# Antibody Fv edits against a Nonomuraea carboxymuconolactone decarboxylase family protein

Target, a carboxymuconolactone decarboxylase family protein from Nonomuraea: MTEMHFADLWSRDSLSFRDRRLLLLGLFVGQGGLDEEIAVQLDAALRAGELSVEEARELVAFLTHYAGWARGARLNAQLENLVDGLSQG

Starting Fv, with heavy (HC) and light (LC) chains each numbered sequentially: VH: QVQLVQSGAEVKKPGASVKLSCKASGYTSTNYFMHWVRQAPGQSLEWLGWIDFGSGRTQYSQKFQDRVTITRDTSARTSYMELSSLRSGDTAVYFCARPKSGDSPEGLHYWGKGTLVTVSS VL: DIQMTQSPDSLAVSLGERATINCKSSQSLYEYMPPRNYLAWYQQKPGQPPKVLIYWASNRASGVPDRFSASGSGTDFTLTISSLQAADVAVYYCHQSYSLPHTFGQGTKVEIK

Computed backbone of the complex, before any changes:
Amino acid sequence: MTEMHFADLWSRDSLSFRDRRLLLLGLFVGQGGLDEEIAVQLDAALRAGELSVEEARELVAFLTHYAGWARGARLNAQLENLVDGLSQG
Amino acid sequence: QVQLVQSGAEVKKPGASVKLSCKASGYTSTNYFMHWVRQAPGQSLEWLGWIDFGSGRTQYSQKFQDRVTITRDTSARTSYMELSSLRSGDTAVYFCARPKSGDSPEGLHYWGKGTLVTVSS
Amino acid sequence: DIQMTQSPDSLAVSLGERATINCKSSQSLYEYMPPRNYLAWYQQKPGQPPKVLIYWASNRASGVPDRFSASGSGTDFTLTISSLQAADVAVYYCHQSYSLPHTFGQGTKVEIK
């Protein structure tokens, strides 16, 4: 993005960084076909400590219920791949 | 006006524990991270961990995870950092610090003045 | 852990001249969404806590004079003091908040020549 508008939104105090990541994750899972965007947000949340692995797994369980089994299974695969990467570091 | 007021200097023997406090004033929200950072004499800054003041969630540097505990008292607007099994290498000034905006991974805009902990036999 | 390496370790600059400090991270600090580098610069004077000068690689913190500027992306970052003043004698640190644990550079001492 060449515009500063996205950076400005994340600087606002009304929603936390964590809130915004959770909103984006819900949105991207619900739309489908956004695996790269999902991976970026999951990686950032885990890497920065915004979500624990346990909380991220709860997110998967929650979104599976509302986004459906197929999208939930894909999200779970993405999360567990990232978790495996953390344990190898 | 945000101010972080830290407890006074401590002198400890090896093997003891120390518990430092950091009281926030001039800010009403509990939705922020409080970081703890130390600086040994003549050395760089070393991050110890943070606490999410609202939830009580913590993250610690792996180097200190076995010895550091960060807590908070929301009604007193105070964070505490306890370091156990002290050794001479723990002699440092211990700072509390926080970002301007909540949990933002931005710079640490507010700092306490620091608490000197001296560990000597 | 992300290692942060500053250069030079110390720098002597005449009053009014430009001071340039570099910081290199062992991994990229750039995040795609939001598009941001999680790098901050601090000034620390003896007996004082650090003071943030720059956050997100290039944003000047409130109250920081215009002579302080910063640039860089990914792994290479620069802090510039365009016209050094006596009040700028201090140690300067870079800091990454991209990944836990947060880490700091070893510091650059800036002195008057």

All structures and binding effects here are computational predictions, not experimental measurements.

## CDR-H2, CDR-L1 and the CDR3 loops

The first design combined HC R57H with LC M33L. R57, in CDR-H2, sat near target R18, formed a salt bridge with target E55 and hydrogen-bonded to the E50 backbone. M33, in CDR-L1, lay against target F28, its backbone bonded to Q41. The design scored below the start and could not be placed reliably. Histidine is shorter than arginine and mostly neutral, so it may have forfeited the bridge, though either edit could be responsible.

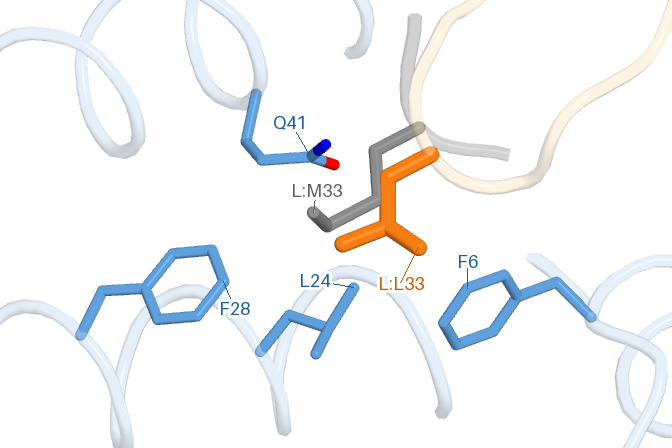
LC M33L beside target F6, L24, F28 and Q41, with the old side chain gray, the new one orange and target residues blue. Only one of the repeated predictions is pictured each time, with dashes for its possible hydrogen bonds; a bond that most other predictions lack is treated as absent in the text.

Next came HC D103Y with LC Y98S/L100N. D103, in CDR-H3, touched target S16 and F17 and hydrogen-bonded to the F17 and R18 backbone. In CDR-L3, Y98 and L100 both bonded to target R47 through their backbones, while packing on R47 and A48 respectively. Predicted affinity fell sharply, and no dependable pose emerged. Aspartate suits exposed backbone NH groups at a helix start, a role tyrosine probably could not fill.

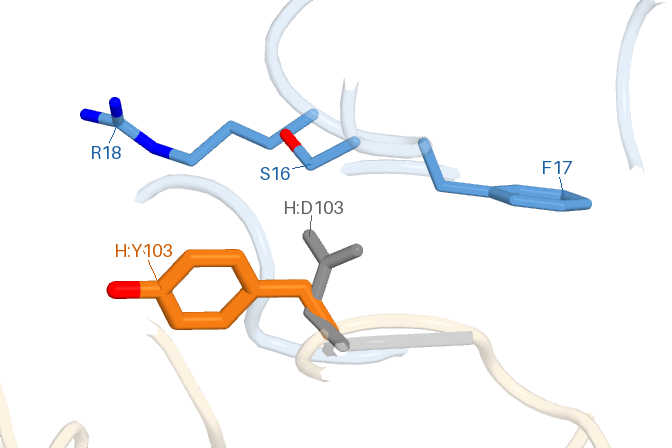
HC D103Y with target S16, F17 and R18.

HC D103P with LC Y98D revisited the residues holding the target's F17–R18 backbone and R47. This was another large predicted loss, with the binding geometry left uncertain. Proline has no side-chain acceptor, and an acid offered to target R47 did not rescue the pair. The start remained the running best.

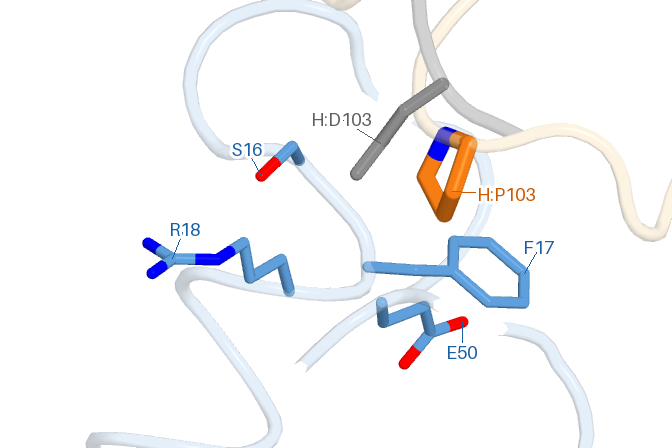
HC D103P with target S16, F17, R18 and E50.

## The CDR1 loops and their neighbours

HC N31H with LC W56H changed a CDR-H1 residue that grazed target S16 and a CDR-L2 residue resting on target S11. Predicted affinity was essentially unchanged, so neither edit was kept. H31 packed against S16, while H56 made no lasting contact, perhaps trading one peripheral contact for another.

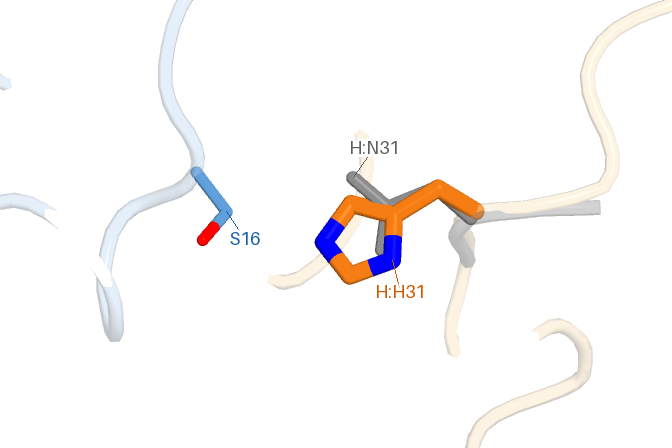
HC N31H next to target S16.

LC P34V replaced a CDR-L1 proline that leaned on target W10. Predicted affinity increased greatly, and this became the running best. V34 packed against both target W10 and F17 and made a backbone-to-backbone hydrogen bond with A7. Its neighbours LC M33 and R36 gained bonds to target W10 and S11, although M33 lost its bond to Q41. Valine probably helped by freeing a backbone NH and letting the loop settle, while presenting a compact hydrophobic group to two aromatic rings.

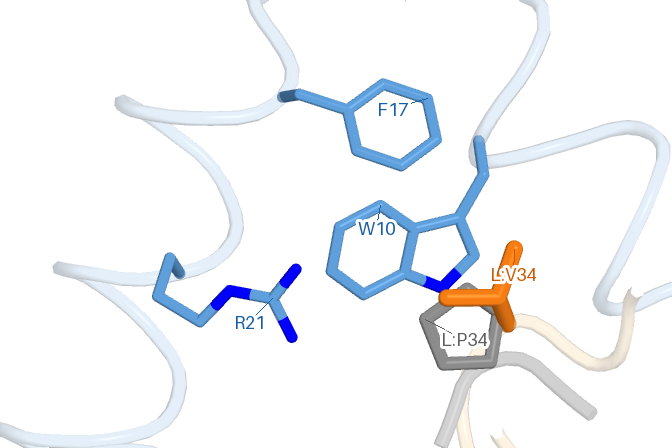
LC P34V among target W10, F17 and R21.

The next design carried HC Q59T/S101Y and LC P35F. Q59 had packed and hydrogen-bonded at target G49, S101 had bonded to target D13, and P35 had touched target E3, F6 and A7. It scored level with the running best and was set aside. T59 lost contact, Y101 only packed on D13, and F35 retained E3 and F6. New packing by HC W50 and LC W56 may have offset the missing polar contacts.

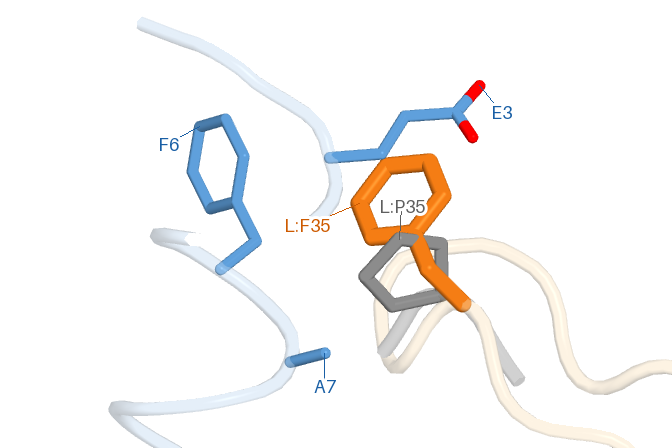
LC P35F near target E3, F6 and A7.

LC V34P/S99Y restored proline at the position facing target W10 and F17 and enlarged a CDR-L3 serine lying against target R47. The modelled interface deteriorated badly, leaving no trustworthy pose. Undoing the valine was a likely cause, though the tyrosine could have contributed.

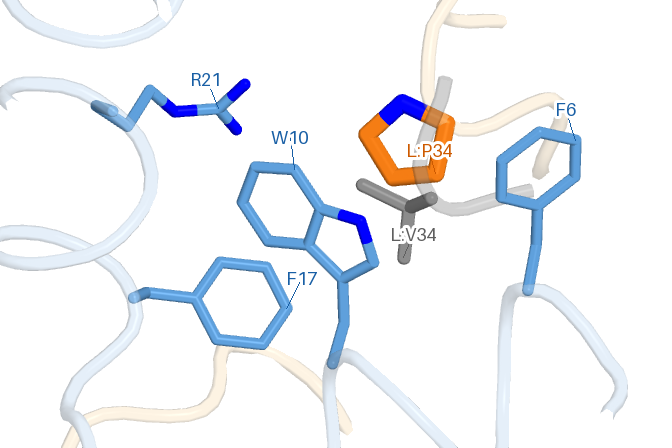
LC V34P with target F6, W10, F17 and R21.

## CDR-H3 and CDR-L3

HC M34I/S104H/E106D altered two residues without steady target contacts, M34 in CDR-H1 and E106 in CDR-H3, plus S104, which only brushed target F17. The modelled interface improved, and all three edits entered the running best. H104 packed on target S11 and F17 and hydrogen-bonded to the R12 backbone, while I34 and D106 still made no steady contact. A ring that can both pack and donate a hydrogen bond plausibly suited this spot, but indirect effects from the other edits could not be excluded.

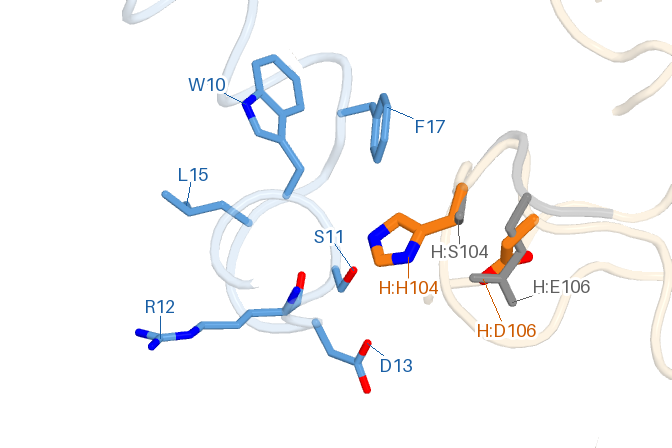
HC S104H/E106D with target W10, S11, R12, D13, L15 and F17.

HC H104F with LC R36L/Y98E changed that histidine, the arginine touching target A7 and S11, and the tyrosine on target R47. The design scored far below the running best. F104 packed on target W10, S11 and F17, L36 touched E3 and A7, and E98 formed a salt bridge with R47. However, the hydrogen bonds to target R12, S11, D13 and A7 disappeared, as did the bridge from LC E31 to R47. The new contacts apparently could not replace that polar network.

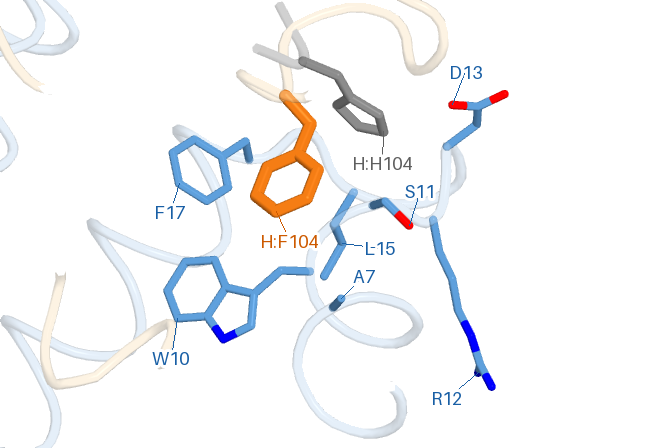
HC H104F with target A7, W10, S11, R12, D13, L15 and F17.

HC S101M/D103S with LC S99L addressed the hydrogen bonds to target D13 and the F17–R18 backbone, along with the packing on target R47. Predicted affinity decreased steeply. M101 merely rested against D13, S103 only skimmed target S16, and L99 still packed on R47. Stripping hydrogen bonds from two CDR-H3 positions was the likeliest explanation.

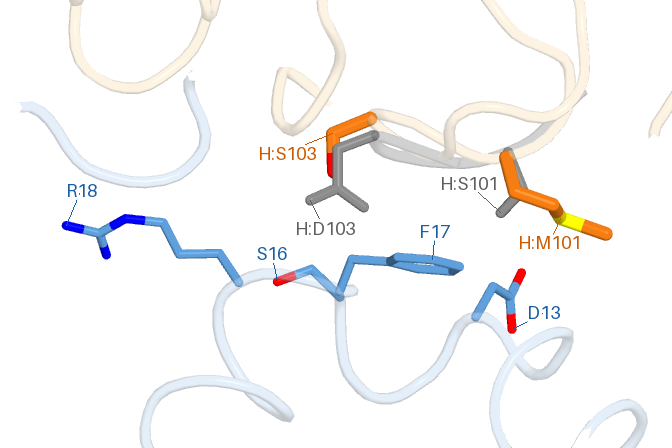
HC S101M/D103S with target D13, S16, F17 and R18.

LC L100I swapped isomers at a residue that packed on target A48 and G49 and bonded backbone-to-backbone with R47. Predicted affinity held steady, and leucine stayed. I100 reproduced all those contacts, although HC H104 lost its bond to target R12. A main-chain bond beside small target residues probably tolerates either side-chain shape.

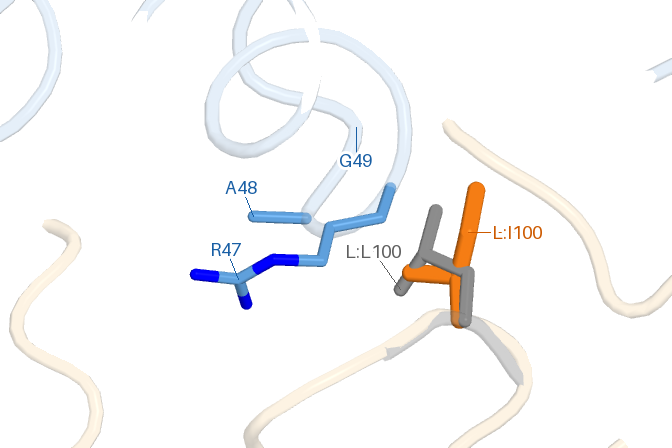
LC L100I against target R47, A48 and G49.

HC H104S with LC R36K removed the ring contacting target S11, R12 and F17 and replaced the arginine at target A7 and S11. There was no clear predicted gain or loss, so the running best stood. S104 scarcely reached F17, K36 formed a salt bridge with target D8, and LC V34 lost its bond to A7. The new bridge may have balanced the losses, or both edits may have mattered little.

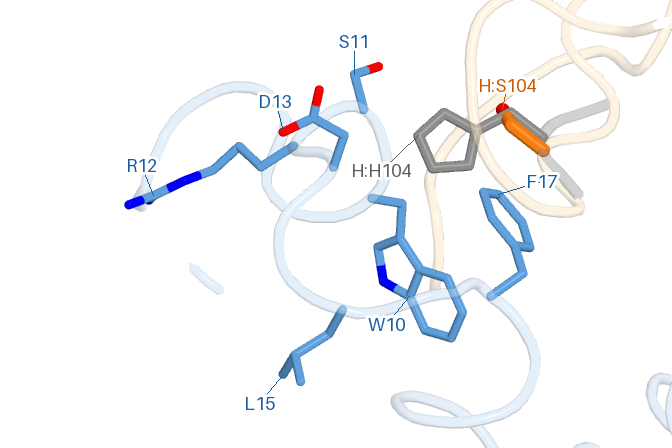
HC H104S with target W10, S11, R12, D13, L15 and F17.

LC S99Y was then tried alone, at the serine lying against target R47. Predicted affinity fell. Y99 still packed on R47, so the contacts did not explain the drop. This site may prefer a small residue, which would also fit the earlier designs carrying tyrosine or leucine here.

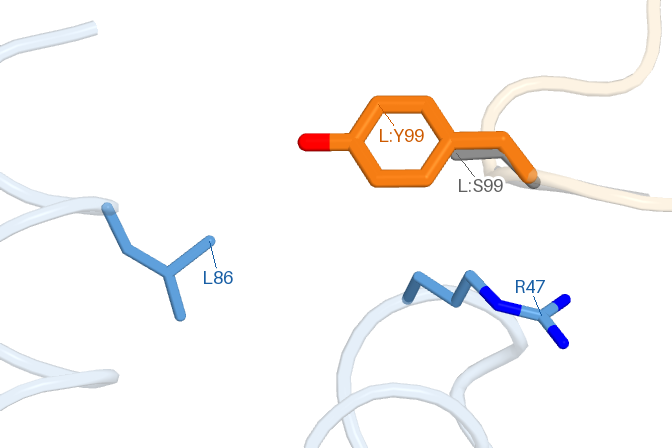
LC S99Y near target R47 and L86.

## The LC loops and their HC partners

HC P105S with LC V34F changed two residues packed on target F17, with V34 also contacting target W10 and A7. The result was a predicted loss. S105 kept only a glancing contact with F17, while F34 left W10 and A7 and lay against F17, R20, R21 and L24. CDR-H3 also lost bonds to target D13 and R18. The larger ring or the loss of proline's rigidity may have shifted the fit.

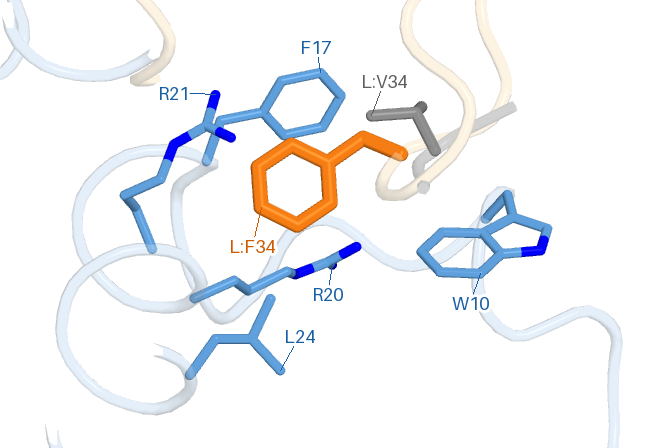
LC V34F among target W10, F17, R20, R21 and L24.

LC E31I/R36S took two charges out of CDR-L1, where E31 had bridged target R21 and R47 and R36 had contacted target A7 and S11. The modelled interface deteriorated. I31 sat loosely near target V40, Q41 and A44, and S36 made no stable contact. Losing the acid between two arginines was a plausible cost, though the edits were not separated.

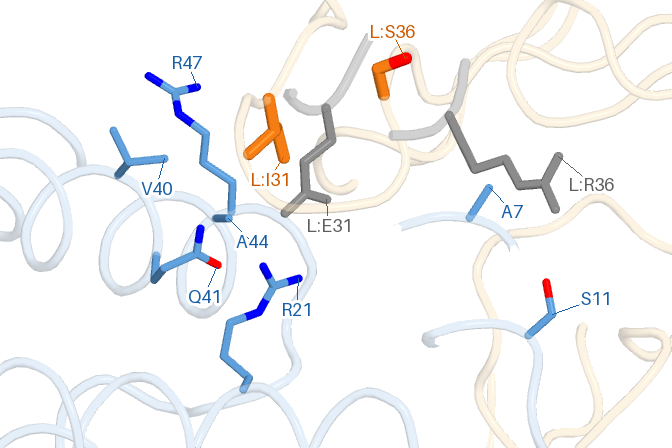
LC E31I/R36S with target A7, S11, R21, V40, Q41, A44 and R47.

HC R57Y/D103S with LC V34I changed the salt bridge to target E55, the bonds to the target's F17–R18 backbone and the packing on W10 and F17. Predicted affinity dropped heavily, and no convincing pose was found. The damage could not be assigned to one edit, but every design replacing HC D103 had now fared very poorly.

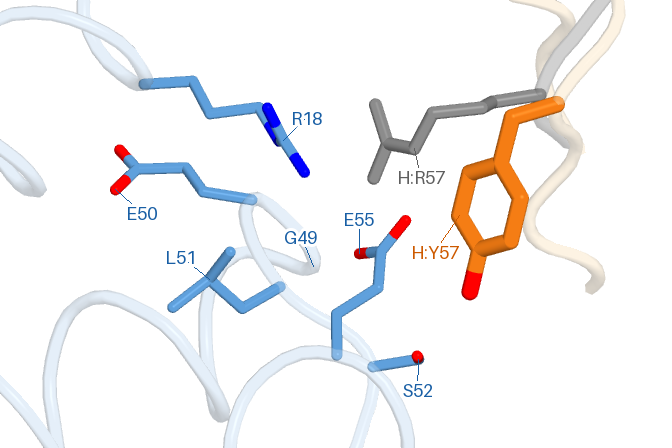
HC R57Y, laid onto the earlier design's pose, with target R18, G49, E50, L51, S52 and E55.

HC F33L with LC R36K paired a CDR-H1 residue lacking steady target contact with the arginine at target A7 and S11. Predicted affinity rose, making this the running best. K36 again bridged to target D8, while L33 made no lasting contact, and the hydrogen bonds from HC H104 to target R12 and LC V34 to target A7 were lost. Lysine's charge pairing may have helped, now with H104 retained, but an indirect contribution from L33 was also possible.

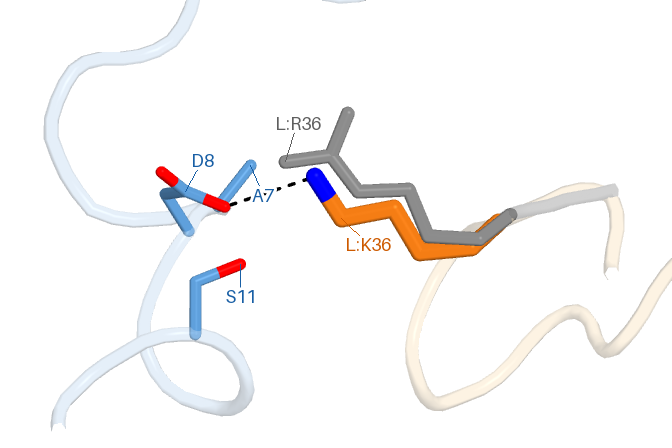
LC R36K with target A7, D8 and S11.

LC Y98R replaced the tyrosine that packed against and hydrogen-bonded to target R47. The design scored about even with the running best and was not adopted. R98 still packed on R47 despite their like charges, and LC E31 lost both salt bridges. New bonds from LC Q27 to target R47 and LC Y32 to target E37 may have compensated.

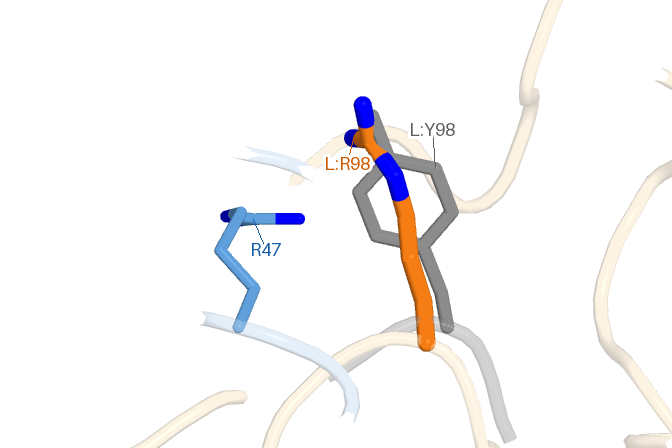
LC Y98R beside target R47.

## The interface as a whole

The overall best carried HC F33L/M34I/S104H/E106D and LC P34V/R36K. It had a confidently modelled interface and scored far above the start.

Its sequences: VH: QVQLVQSGAEVKKPGASVKLSCKASGYTSTNYLIHWVRQAPGQSLEWLGWIDFGSGRTQYSQKFQDRVTITRDTSARTSYMELSSLRSGDTAVYFCARPKSGDHPDGLHYWGKGTLVTVSS VL: DIQMTQSPDSLAVSLGERATINCKSSQSLYEYMVPKNYLAWYQQKPGQPPKVLIYWASNRASGVPDRFSASGSGTDFTLTISSLQAADVAVYYCHQSYSLPHTFGQGTKVEIK

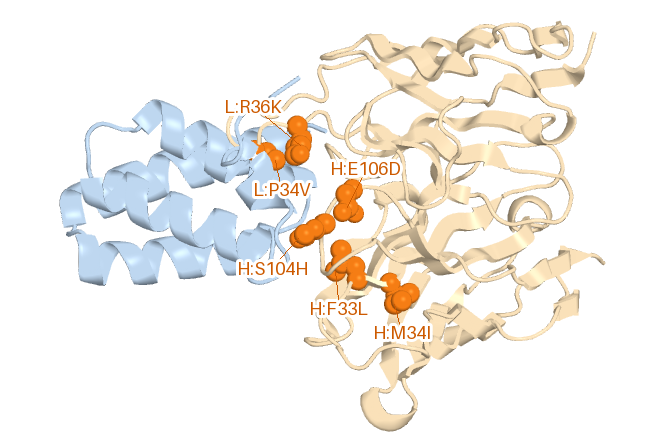
The whole final complex, with the target pale blue, the binder pale orange and side chains differing from the start as orange spheres.

The predictions favor compact hydrophobic packing on target W10 and F17. Valine at LC 34 was the only gain traced to a single edit, and HC H104, HC P105 and LC W56 completed the packing around F17.

Around that patch, they favor aspartate at HC 103 for the target's F17–R18 backbone, serine at HC 101 for D13, arginine at HC 57 for E55, lysine at LC 36 for D8, and glutamate at LC 31 for R21 and R47. These preferences rest on combined edits, and the E31 bridges could be lost without a net predicted cost. Beside target R47 and A48, the models favor a small residue at LC 99, leucine or isoleucine at LC 100, and a long or aromatic side chain at LC 98.

They argue against replacing HC D103, adding bulk at LC 99, putting proline or phenylalanine at LC 34, or trading several polar contacts for hydrophobic packing at once.